User: Which surface of this carbonic anhydrase from the Terrabacteria group does the 94-residue minibinder cover?

Target: MIVTLNGKTPKIHPDAFIAPNATIIGDVEVEAGANIWFGAQIRGDNGSIHIGARASIQDNVVIHVAPGGKTIIESDVLVGHGAVVHGCTLKKGCFIGINSVVLDNAVVGEKAMVAALSLVLHNCEIPARHVAVGAPAQVKKEISGESLRVVELGPVLYAENSQIYREQGIGLPGQAEQI

Starting binder: GDEDKEFFNAVEEEAKGFKDKGYLILKDKDGNEVEVTYEDLGNIEKAKEAFKKIKKVLKINSEQLTDIMMILAKYQSPDFFQIFLQVLIEFDDI

Predicted structure:
Amino acid sequence: MIVTLNGKTPKIHPDAFIAPNATIIGDVEVEAGANIWFGAQIRGDNGSIHIGARASIQDNVVIHVAPGGKTIIESDVLVGHGAVVHGCTLKKGCFIGINSVVLDNAVVGEKAMVAALSLVLHNCEIPARHVAVGAPAQVKKEISGESLRVVELGPVLYAENSQIYREQGIGLPGQAEQI
Amino acid sequence: GDEDKEFFNAVEEEAKGFKDKGYLILKDKDGNEVEVTYEDLGNIEKAKEAFKKIKKVLKINSEQLTDIMMILAKYQSPDFFQIFLQVLIEFDDI
């Protein structure tokens, strides 16, 4: 569902994939090649949300924003199933693990990884190309060259998987329910 | 070389059938062979042990193991990609 709230309608690039039961509300921009999966809840009611090119917002992800704030998801970011992303900046190519939580004013650096079930606290900064683990999340190690090749593959795989759905007429933005 | 291309082409064909068969068989030019089931890749600890076995039995380096992981991820559910990525990042000794 694409929902207009307070005169603001989500701006969704026609080349995006939007699962039929995903919900996108208000001040949200979705760039080309972004793929938003089933049951995702994206609410730009009190601030703005930006979803960059080829970003993958996986099943049941919740994206919200603090009053007057921004949530910025840069290009090629993966947000794993069930994650909660709230008022933070996810830098280009980073990976947010399954069921993790990233809170207000956190910054996850370029091609960094937040491991599954981790909690990135308010104002926390995860350096580029590092792994953070736990609740609260702690920086553990730098991501090596071979691991980086696999990190860089993720956006490609999810973009390709979304095309399988689009080729069958599923998740085309022009077909999304408007309310 | 050509032998490496033939090996990875065979890996790709095994990966394509893996979902339907529930297993794959990787075989090198020397006749070394390893079987991997869907269950063997079902969580991070099992996948770690499976990839260690693949590396040891087929006597391949970390770059070749990563290439196998990437080929497998291409044809499987996204959950396997996330498991494989976590195995690679968390276990430097693979």

Reply: The binder's fourth and fifth helices cover the target helix running from E146 to N161, along with neighboring loops and strands. Hydrophobic target residues such as F95, M113 and V150 lie between the charged K141, E146, R149 and E160. All structures and outcomes here are computed, not measured.

User: Binder K74 grazes target L157, while binder F81 packs against target V150, G154 and L157. What does K74→R + F81→V do?

Reply: It is predicted to improve binding and becomes the parent sequence. Arginine packs against target L157 and forms a salt bridge with E160, while valine keeps V150 and G154. Binder D79 gains hydrogen bonds to target H81 and Y158. The smaller valine may let the helix settle differently, but this mutant cannot separate the substitutions.

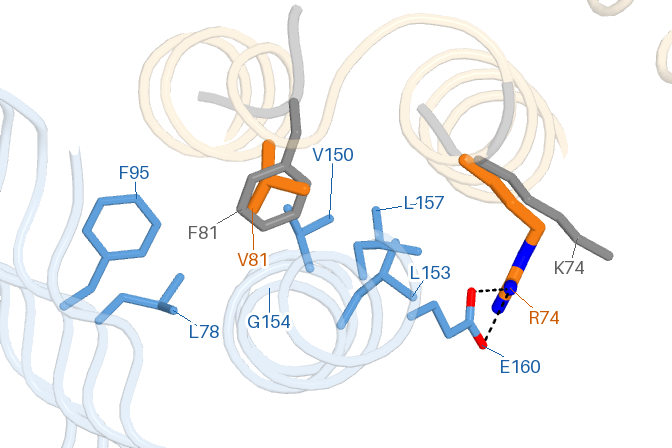
K74→R + F81→V near target V150, G154, L157 and E160, with old side chains gray, new ones orange and target residues blue. Dashes in these pictures mark polar contacts in a single prediction; the text follows the consensus of the predictions, so the two can differ.

User: With binder R74 now contacting target L157 and E160, what about R74→V?

Reply: The calculation disfavors it. Valine hardly reaches L157 and forms no salt bridge. A long, positive side chain probably suits this spot beside an acidic residue.

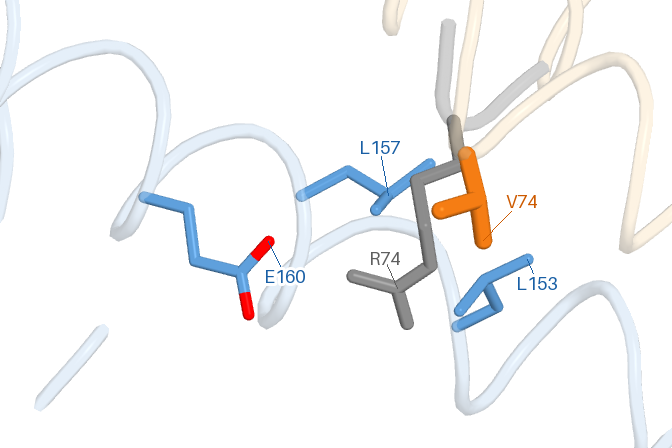
R74→V near target L153, L157 and E160.

User: Binder P78 rests on target L157, Y158 and N161. Binder Q82 packs against target F95 and I98, hydrogen-bonding to the latter's backbone. How does P78→K + Q82→P fare?

Reply: This mutant is predicted to impair binding. Lysine keeps the same partners, but P82 only brushes F95. Lost packing and proline's tendency to disrupt helices are plausible causes, though neither substitution is tested alone.

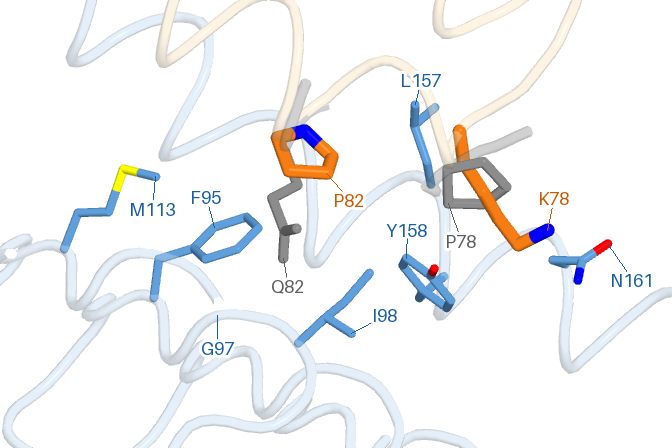
P78→K + Q82→P near target F95, I98, L157 and Y158.

User: And A73→L + Q82→E? Binder A73 skims target L157, and Q82 still contacts target F95 and I98.

Reply: Predicted binding is about the same, so the parent sequence stays. Leucine reaches target L153, while glutamate keeps the packing but loses the hydrogen bond. That bond may be dispensable, or the effects may cancel.

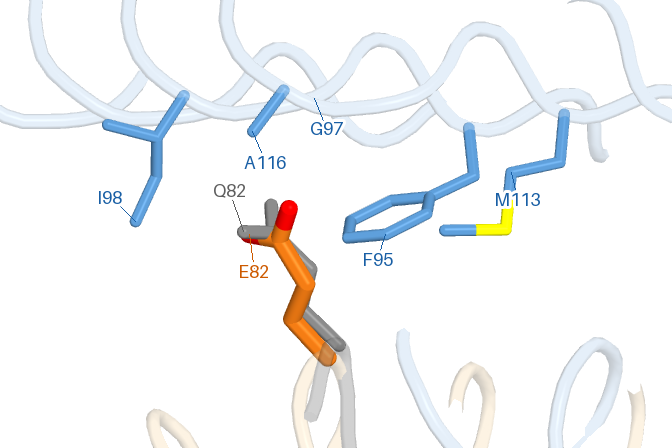
Q82→E near target F95 and I98.

User: Binder L26 has no stable target contact, and D92 forms a salt bridge with target K141. What comes of L26→I + D92→E?

Reply: The calculation sees little difference, and neither is kept. I26 also lacks contacts. Glutamate preserves the bridge and hydrogen-bonds to target S147, but packing lost by binder L88 and I89 may offset that.

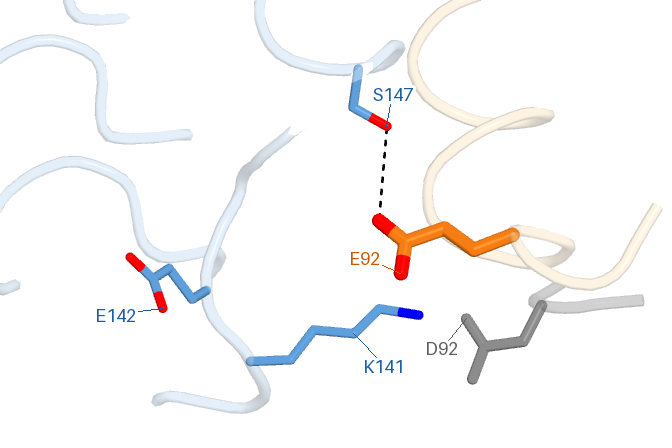
D92→E near target K141 and S147.

User: What about A73→L + E90→I? Binder A73 again grazes target L157, and E90 has no lasting partner.

Reply: The prediction hardly moves, and the parent sequence stands. The new side chains pack against target L153 and A115, respectively. Extra hydrophobic contact at these margins seems to offer little.

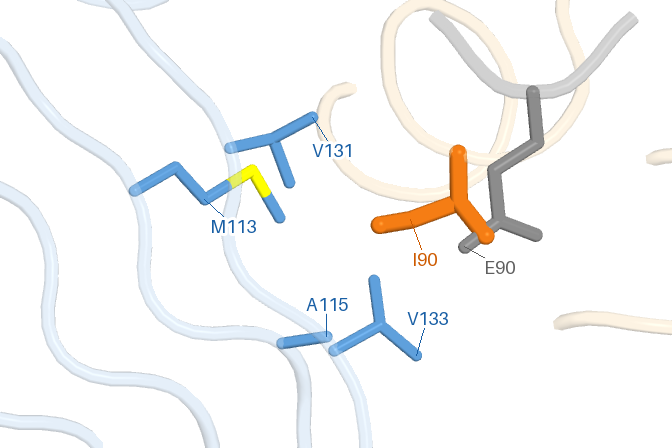
E90→I near target M113 and A115.

User: Binder L88 lies against target S147 and V150, and D92 pairs with target K141. What happens with L88→A + D92→S?

Reply: The pair is disfavored by the calculation. Alanine makes a backbone hydrogen bond to S147 but leaves V150, and serine makes only glancing contacts. Losing hydrophobic packing, the salt bridge or both could be responsible.

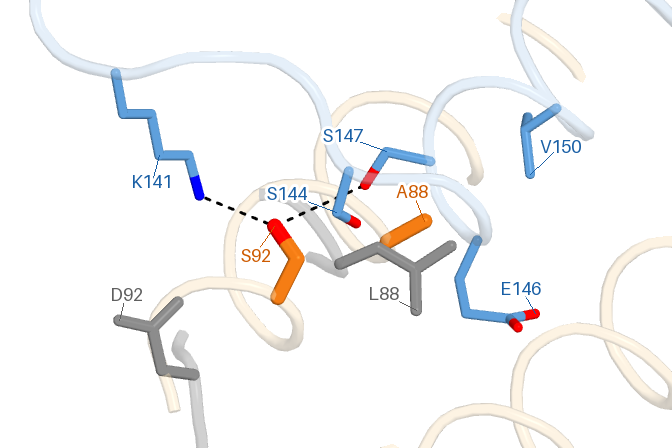
L88→A + D92→S near target K141, S147 and V150.

User: How about Q82→H, at the binder position contacting target F95 and I98?

Reply: The calculation favors it, making this the parent sequence. Histidine keeps both packing partners and hydrogen-bonds to target Q58 in place of the I98 backbone. Its flat, polar ring likely suits a site that mixes hydrophobic and polar groups.

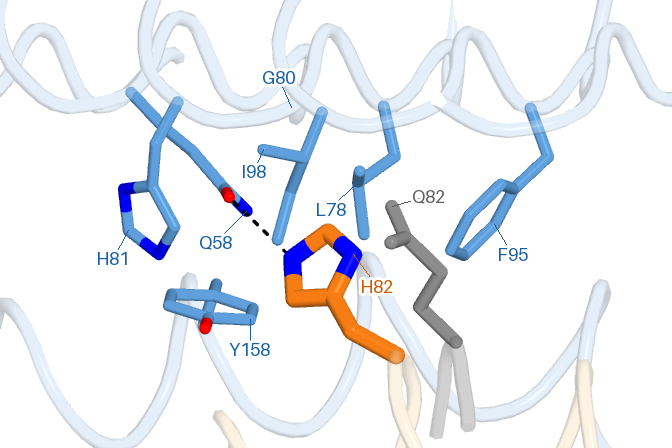
Q82→H near target Q58, F95 and I98.

User: Binder S62 scarcely touches target E146, and D92 now hydrogen-bonds to target S144. What does S62→L + D92→E give?

Reply: Binding is predicted to improve, and both carry forward. Leucine packs against E146. Glutamate hydrogen-bonds to target S147 and the backbone of E146 and S147, where a helix's start offers free amide groups to an acid. D92→E brought no gain in its earlier pairing, so leucine or the changed background may matter.

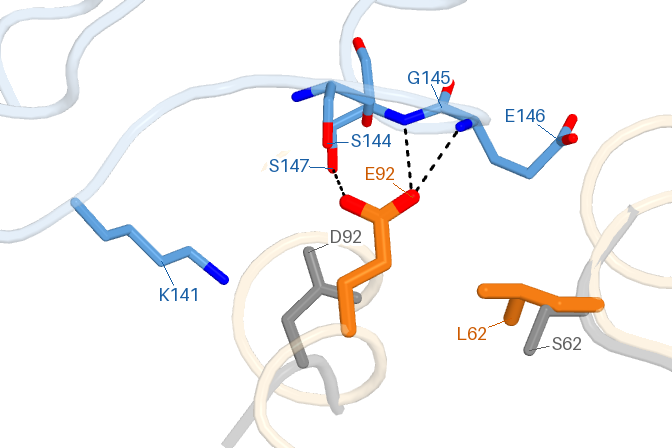
S62→L + D92→E near target S144, E146 and S147.

User: Binder D67 and D93 form salt bridges with target R149 and K141, respectively. What about D67→E + D93→E?

Reply: The result is essentially neutral in the calculation, and neither is adopted. E67 keeps its bridge. E93 largely leaves K141, but binder E92 takes over the pairing, perhaps compensating.

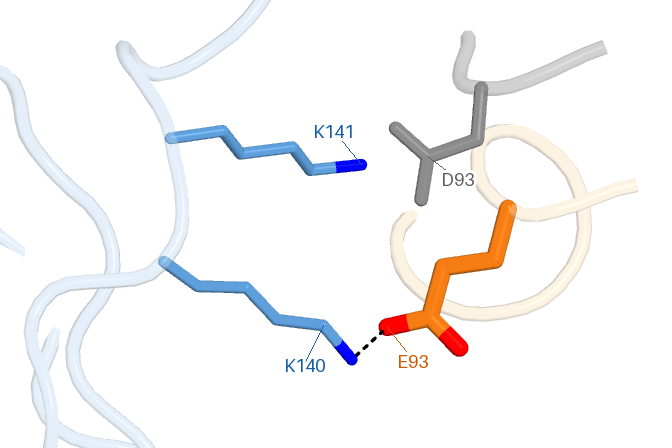
D93→E near target K140 and K141.

User: Binder R74 still packs against target L157 and pairs with E160. What if R74→K restores the lysine?

Reply: Predicted binding barely changes, and arginine stays. Lysine only skims L157 and lacks the bridge, so that bridge appears unnecessary. Since valine fares worse, length or positive charge may suffice. This also suggests that F81→V drives the first mutant's gain.

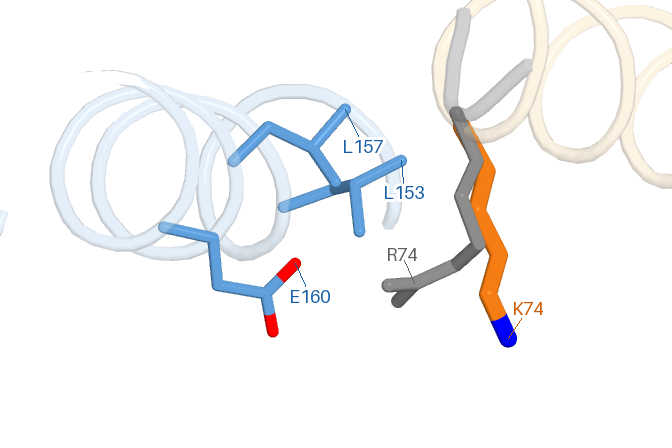
R74→K near target L157 and E160.

User: Binder I89 packs against target M113, V131 and K141, with backbone hydrogen bonds to K141 and S147. How does I89→V compare?

Reply: The calculation rates them about equally, and isoleucine remains. Valine keeps only the backbone bond to K141. The contacts do not explain why the losses cost so little.

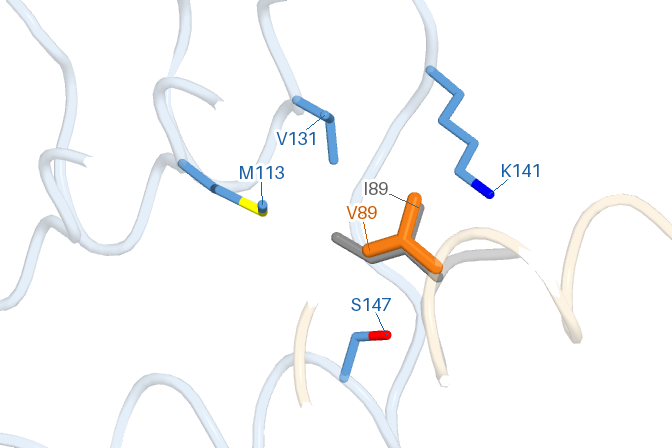
I89→V near target M113, V131 and K141.

User: And M70→L + Q86→E? Binder M70 covers target R149 and L153, while Q86 brushes target M113 and A115.

Reply: No real change is predicted, so the parent sequence holds. Leucine trades R149 for target V150, and glutamate packs against M113 and hydrogen-bonds to the target's A116 backbone. Binder L88 loses V150, so gains and losses may balance.

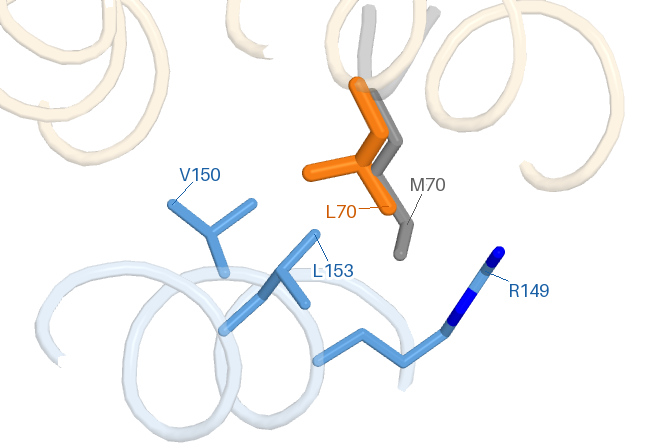
M70→L near target R149, V150 and L153.

User: Binder L85 sits among target F95, M113, S147, V150 and V151. What does L85→Y do?

Reply: It is predicted to impair binding. Tyrosine keeps F95, M113 and V150 but loses the other two. Its larger, hydroxyl-bearing ring probably fits this mostly hydrophobic pocket less well.

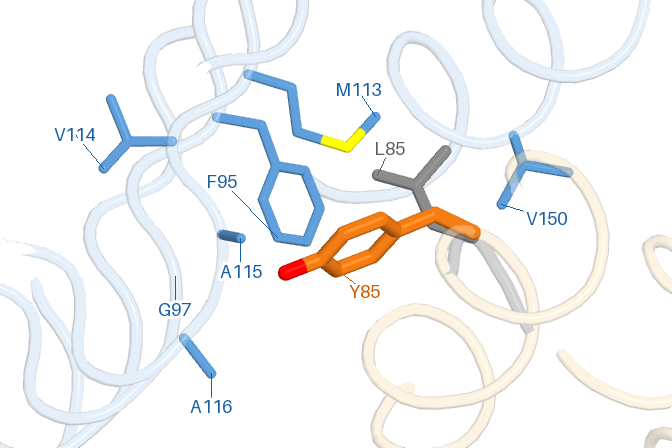
L85→Y near target F95, M113 and V150.

User: Binder L88 now packs against target E146, S147 and V150. What about L88→R?

Reply: The calculation disfavors this mutant. Arginine leaves V150 without forming a salt bridge to E146, and binder L62 and T66 lose their packing on E146. As with alanine, the likely problem is giving up leucine's hydrophobic fit.

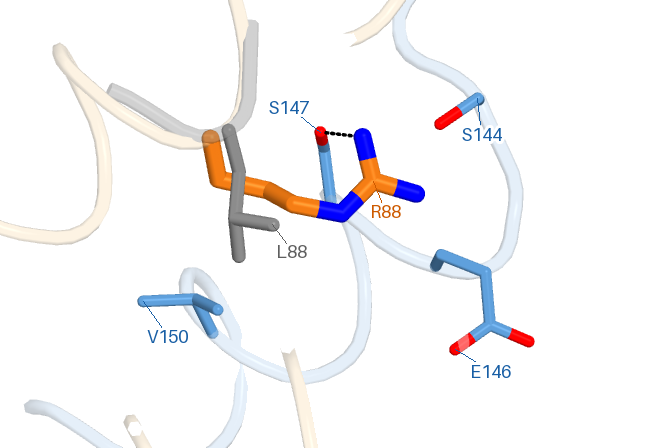
L88→R near target E146, S147 and V150.

User: Which design comes out best overall?

Reply: The one carrying S62→L + K74→R + F81→V + Q82→H + D92→E. It is predicted to bind far better than the starting binder, with a confidently modelled interface.

Its sequence is: GDEDKEFFNAVEEEAKGFKDKGYLILKDKDGNEVEVTYEDLGNIEKAKEAFKKIKKVLKINLEQLTDIMMILARYQSPDFVHIFLQVLIEFEDI

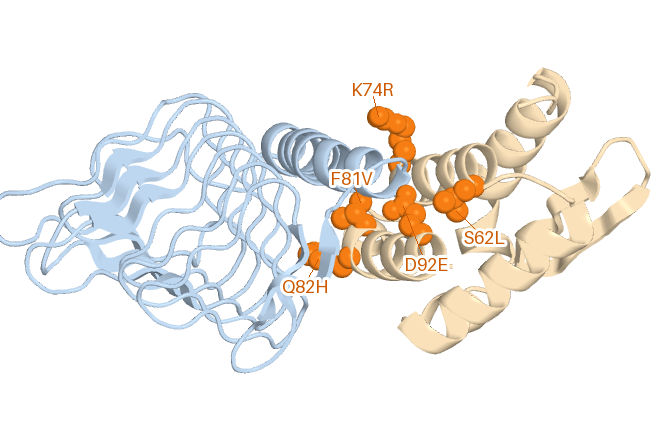
The whole final complex, with the target pale blue, the binder pale orange and side chains that differ from the start as orange spheres.

User: What does this target want from a binder?

Reply: The predictions favor a compact hydrophobic center, with binder V81, L85 and L88 around target V150, and histidine at binder 82 against target Q58, F95 and I98. At one end, binder 74 suits arginine or lysine near target E160. At the other, binder L62 and E92 are favored together around target E146 and S147. Acids at binder 67 and 93 pair with target R149 and K141, though their necessity is untested.

In the binder, the predictions argue against valine at 74, tyrosine at 85 and arginine at 88, and against the pairs P78→K + Q82→P and L88→A + D92→S. They favor preserving the central fit over simply adding contacts at the rim.